# Tuning a minibinder against a PAAR domain

The target is a zinc-binding Pro-Ala-Ala-Arg (PAAR) domain protein from Burkholderiaceae, involved in type VI secretion.

Target sequence: MHRKMIVQGDKTTKNGVVTTGDPTMTCGGKPLAFVGAEVSCPACNSTGKIANVMPYMPMTFCGGKQVALEDDICLCKCDPAPKLIASQSDMVMTM

Starting 77-residue minibinder: NGPVDYERLKEIAQRSPEVREELMELARDLGMPIIEMGKSESSISAFFKMMADHVKDDEEKKKRAEEVLNEILRENQ

The site combined a target strand (M91 to T94), the adjacent D90, and loops around T24 to G29 and M57 to C62. The binder paired a short strand with the target's and laid helix 3 across a methionine-rich surface. No assay was run: all structures and binding outcomes here are computational predictions, not measurements.

Each round's mutations were made on the reference, the best design so far, and were kept only if predicted binding improved. Residues belong to the binder unless marked as the target's.

## Round 1: I35E and H54K

I35, on the binder's strand, packed against target M5 and M93; H54, in helix 3, had no steady contact. The model's output for the pair was impaired binding. No reliable pose emerged, plausibly because a carboxylate suits a methionine patch poorly.

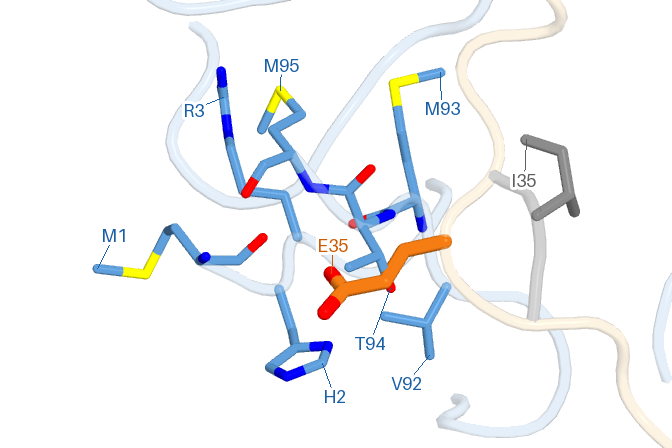
I35E, overlaid on the earlier pose near target V92 to T94, with the old side chain gray, the new one orange and target residues blue. Here and below, any dashes link polar atoms that lie close in one sampled model; some don't hold up in repeat predictions, and the text doesn't count them.

## Round 2: M32K and D53R

Loop residue M32 touched target M59, while D53, in helix 3, hydrogen-bonded to target T60 and packed against its F61. When both mutations entered the reference, predicted binding weakened. The complex became uncertain; either long cation may have been unwelcome beside nonpolar side chains.

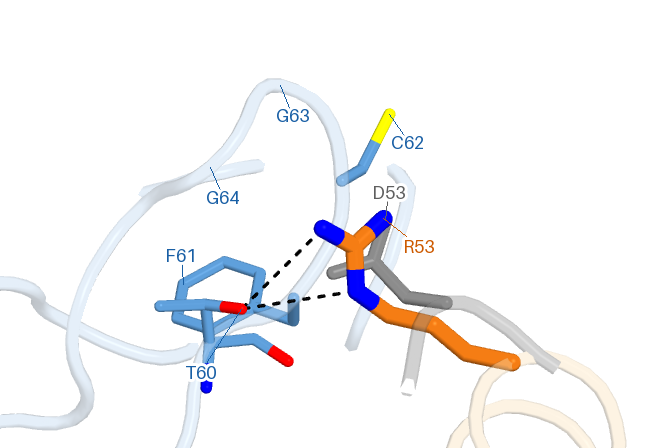
D53R beside target T60 to G64.

## Round 3: P33V and E36D

Loop residue P33 rested on target M57, M59 and M93. Strand residue E36 hydrogen-bonded to target H2 and T94 and paired backbones with its V92. In our computational screen, the pair was predicted to weaken binding. No dependable pose remained, perhaps because proline's rigidity was lost or because aspartate favors strands poorly.

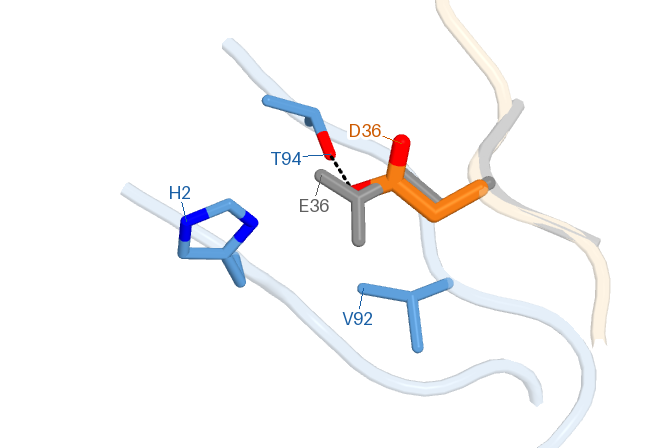
E36D with target H2, V92 and T94.

## Round 4: I35L and F47H

I35 lay against target M5 and M93, and F47, in helix 3, only grazed target M91. The model returned impaired binding. It could not place the binder confidently. Position 35 may need isoleucine's branched shape, or histidine may have disturbed the helix's packing.

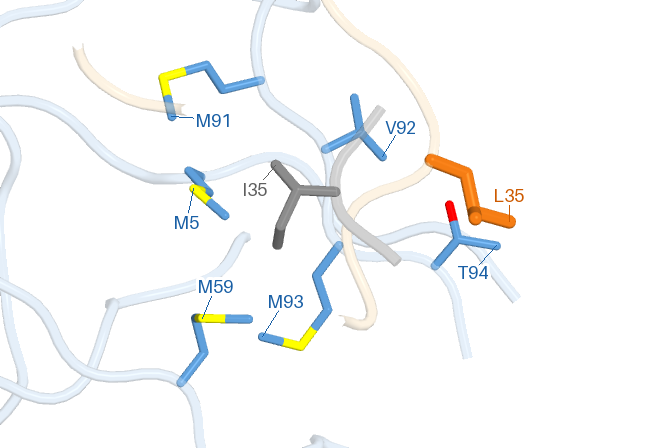
I35L among target M5, M59 and M93.

## Round 5: E36T, M37I and D53N

E36 bonded to target H2, V92 and T94, its strand neighbor M37 brushed target D90, and D53 engaged target T60 and F61. With these mutations introduced, predicted binding improved, and the variant became the reference.

T36 kept only the backbone bond to target V92, I37 grazed target D90 and M91, and N53 bonded to the target's T60 backbone while still touching its F61. Threonine and isoleucine branch at the beta carbon and favor strands, which may have steadied the pairing, though no mutation was tested alone.

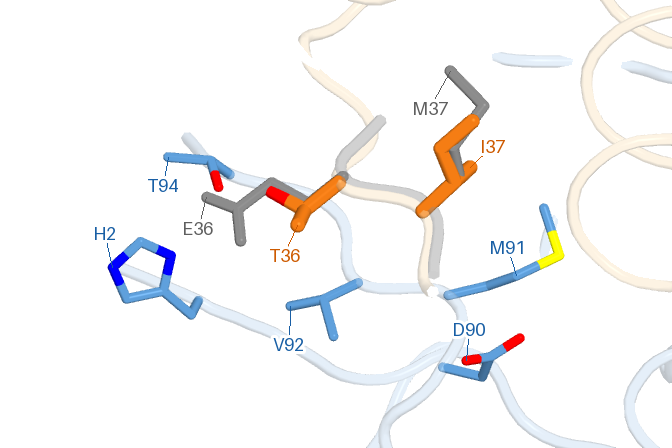
E36T and M37I near target D90 to V92 and T94.

## Round 6: I37V and S42Y

I37 lightly touched target D90 and M91, and S42, in helix 3, bonded to the target's G28 backbone. The screen predicted much weaker binding. There was no trustworthy pose; a rigid aromatic ring may have fitted badly against the target loop.

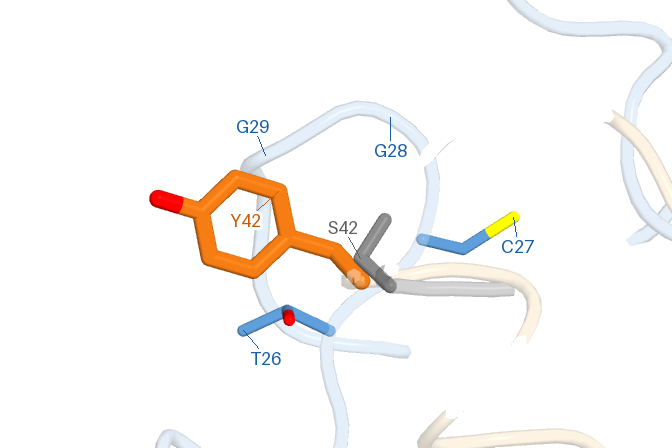
S42Y beside target T26 to G29.

## Round 7: I37Y and S43R

I37 made only glancing contacts, whereas S43, in helix 3, bonded to target D90 and packed against its M91. The model's output was severely impaired binding. No convincing complex formed. Arginine could in principle pair with that aspartate, but probably lacked room.

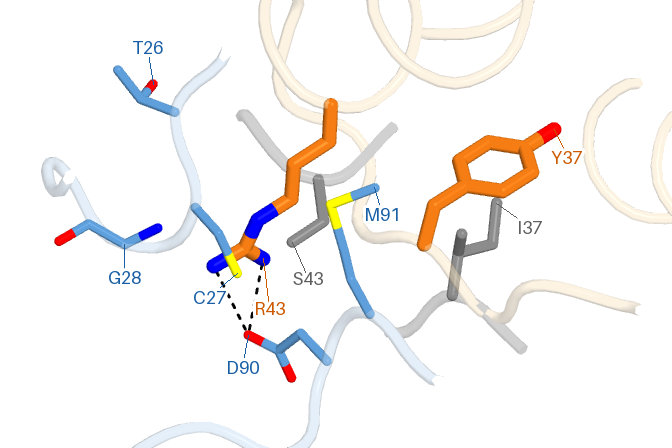
S43R and I37Y near target C27, D90 and M91.

## Round 8: S40D and S43A

Loop residue S40 and helical S43 both hydrogen-bonded to target D90, and S43 also touched target M91. When both were replaced, predicted binding improved greatly, giving a new reference.

D40 bonded to the target's G28 backbone and lay against its D90 despite their like charges. A43 packed against target D90 and M91, and S42 gained backbone partners in target T26 and G29. The helix appeared to settle more closely against that loop, apparently outweighing any repulsion.

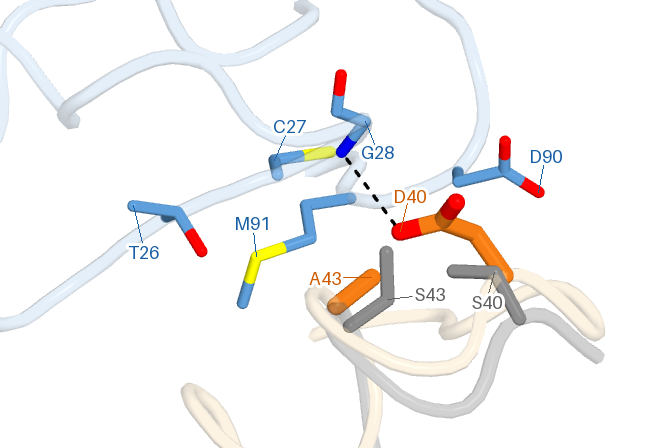
S43A and S40D with target T26 to G28, D90 and M91.

## Round 9: P33A and D40S

P33 covered target M57, M59 and M93, and D40 met target G28 and D90. Our screen predicted a large loss of binding.

A33 no longer reached target M93. S40 bonded to target D90 again, and S42 lost its contacts with target T26 and G29. This reversal suggested that D40 organized the loop contacts, although the lost proline may have contributed.

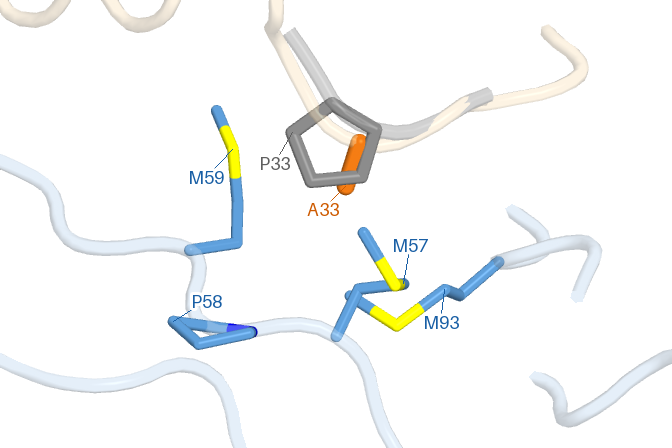
P33A beside target M57 to M59 and M93.

## Round 10: A46S and E66Q

A46, in helix 3, packed against target M91; E66, in helix 4, had no lasting contact. The model reported improved binding, and both mutations were carried forward.

S46 kept that packing and added a hydrogen bond to the target's T26 backbone. Since Q66 remained uninvolved, the small hydroxyl was the likelier cause.

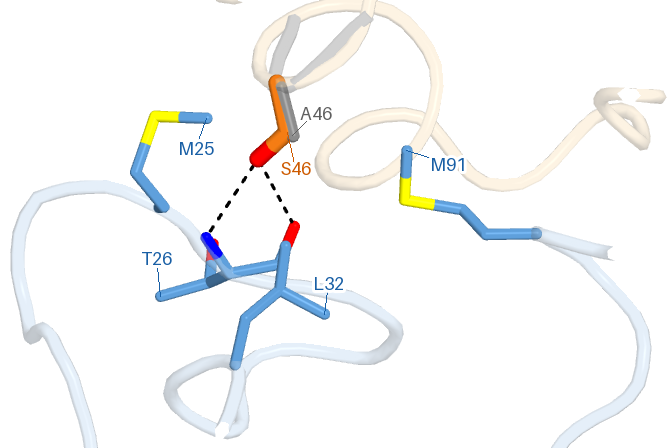
A46S among target M25, T26, L32 and M91.

## Round 11: M24K and E71R

Neither M24, in helix 2, nor E71, in helix 4, steadily touched the target. With these mutations added, predicted binding was essentially unchanged, and the reference stayed. Both new residues remained outside the interface, although I35 lost contact with target M93.

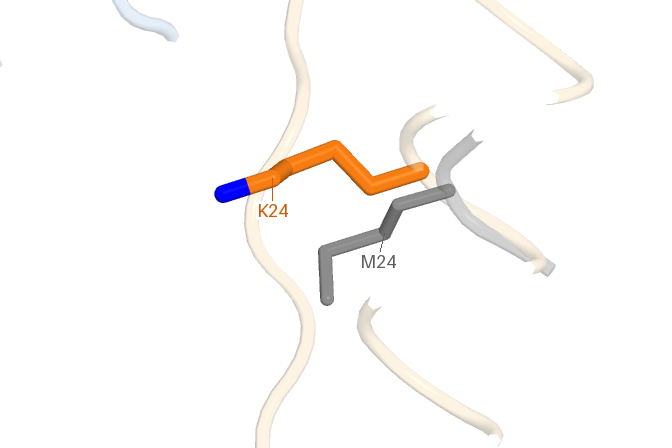
M24K, with no target residue close enough to draw.

## Round 12: Q14S, E22R and I34V

Q14 and E22, in helices 1 and 2, lacked steady contacts. Loop residue I34 packed against target T94 and shared a backbone bond with it. The screen predicted about the same binding, so none was kept.

V34 preserved both interactions, suggesting that isoleucine's extra carbon mattered little. New contacts from K39 to target D90 and A43 to target C27 brought no evident gain.

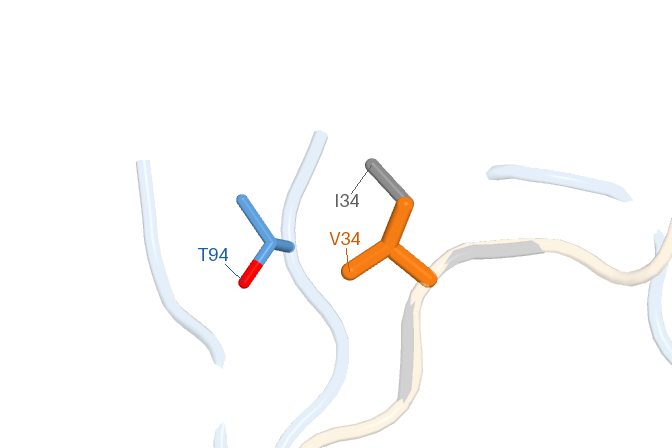
I34V against target T94.

## Round 13: I34A and S42M

I34 held target T94, while S42 touched target T26 and bonded to its G28 and G29 backbone. The model's output was unaltered binding, and the reference stood.

Even alanine kept both contacts at position 34. M42 retained the packing but lost the hydrogen bonds, so these were apparently dispensable, or offset by the flexible side chain's fit.

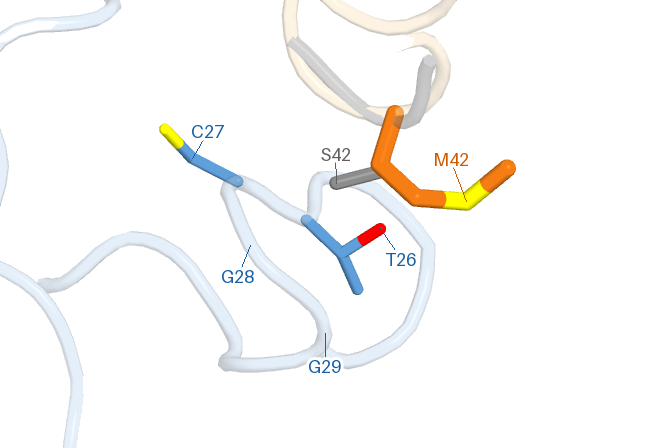
S42M beside target T26 to G29.

## Round 14: P17K, I34V and E41G

P17, in helix 2, and E41, in helix 3, had no stable target partners; I34 adjoined target T94. Introducing these mutations left predicted binding much the same, and they were dropped. K17 and G41 made no steady contacts, and V34 again kept its hold, consistent with a mainly backbone role.

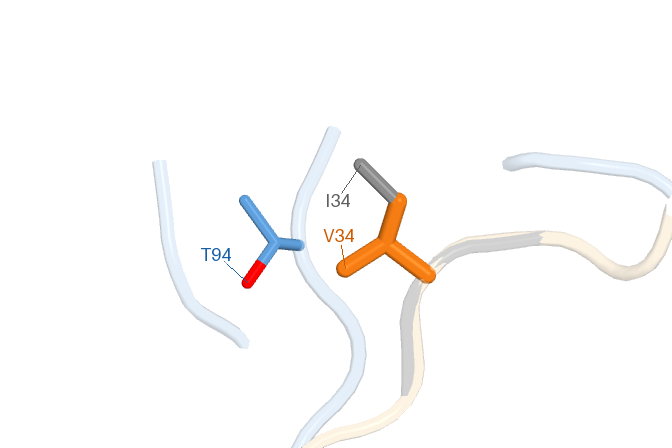
I34V next to target T94.

## Round 15: S42N and A43R

S42 lay along the target's T26 to G29 loop, and A43 sat against target D90 and M91. In the screen, the pair was predicted to weaken binding sharply. The pose became unreliable, as with the earlier arginine at 43, pointing to crowding there without clearing N42.

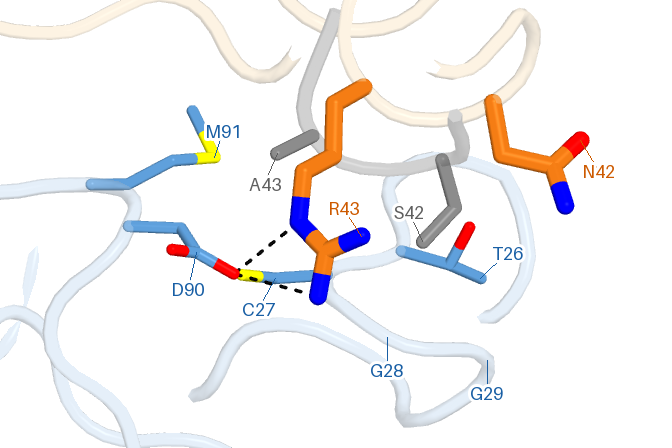
A43R and S42N near target T26 to G29, D90 and M91.

## Round 16: I37N and G38R

I37 skimmed target D90, and loop residue G38 paired backbones with it. The model returned strongly impaired binding.

R38 formed a salt bridge with target D90, but N37 took over the backbone bond and also reached target S89. Likewise, P33 replaced I34 as the partner of target T94, and I35 left target M5. The strand had apparently slipped by one residue, at a cost the salt bridge did not repay.

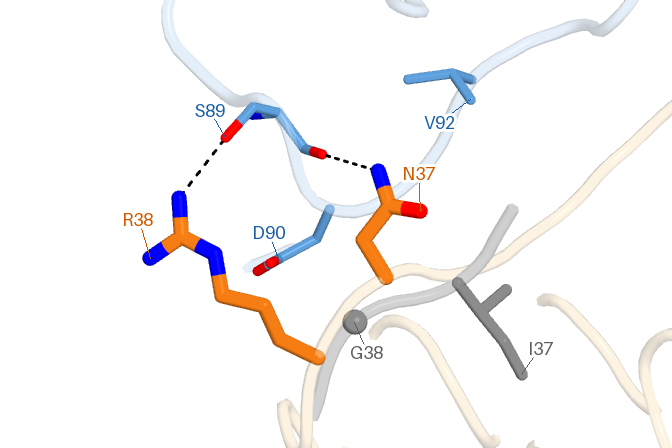
G38R and I37N with target S89, D90 and V92.

## Round 17: A27G and N53D

A27, in helix 2, had no steady contact, while N53 now packed against target F61 and C62. With both mutations in place, predicted binding hardly moved, and the reference was retained. D53 only brushed target T60 to G63, hinting that round 5's gain owed more to its strand mutations.

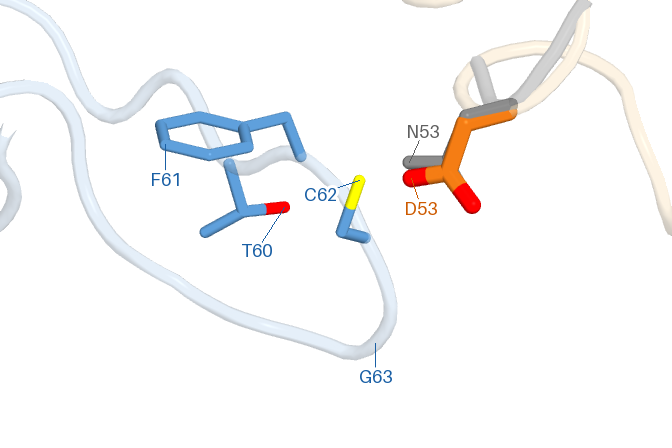
N53D beside target T60 to G63.

## Round 18: G38D and A43V

G38 bonded to the target's D90 backbone, and A43 nestled against target D90 and M91. Our screen predicted far weaker binding.

D38 lost that bond and placed another negative charge beside target D90. V43 additionally touched target C27, while D40 lost its contacts with target G28 and D90. Repulsion, added bulk or both probably unseated this corner.

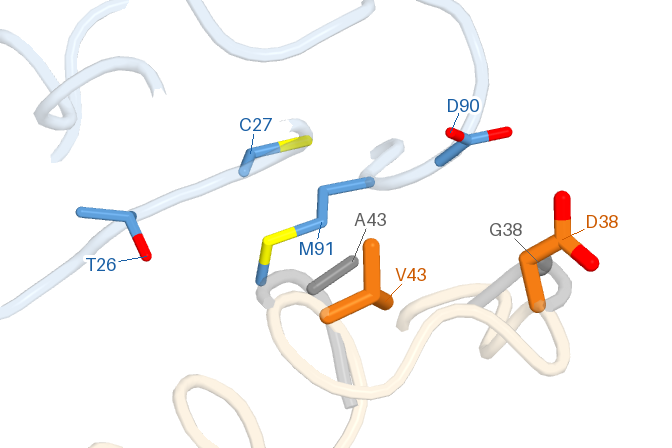
A43V and G38D near target T26, C27, D90 and M91.

## The final design

The best design came from round 10 and carried E36T, M37I, S40D, S43A, A46S, D53N and E66Q. It was predicted to bind far better than the start, with a confidently modelled interface.

Final sequence: NGPVDYERLKEIAQRSPEVREELMELARDLGMPIITIGKDESAISSFFKMMANHVKDDEEKKKRAQEVLNEILRENQ

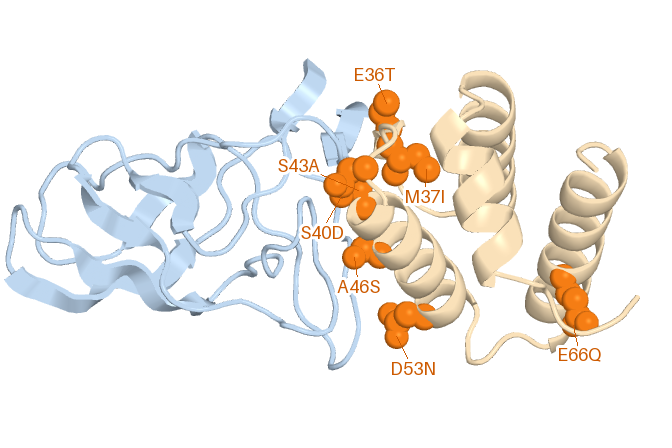
The final complex, with the target pale blue, the binder pale orange and mutated side chains as orange spheres.

## What this target wants

The predictions favored backbone pairing from binder positions 34, 36 and 38 to target T94, V92 and D90. Position 34 tolerated smaller side chains, while the preferred strand had beta-branched residues at 35 to 37, followed by glycine. P33, I35 and M50 supplied nonpolar cover for the target's methionines, and K49 bonded to its T24 backbone, though the last two were never varied.

Near the target's T26 to G29 loop, the model favored aspartate at 40, alanine at 43 and serine at 46. Position 42 accepted serine or methionine, and 53 asparagine or aspartate.

The predictions argued against charge on the methionine patch, larger residues at 43, and replacing P33 or G38. Because mutations were always combined, these individual assignments remain inferences.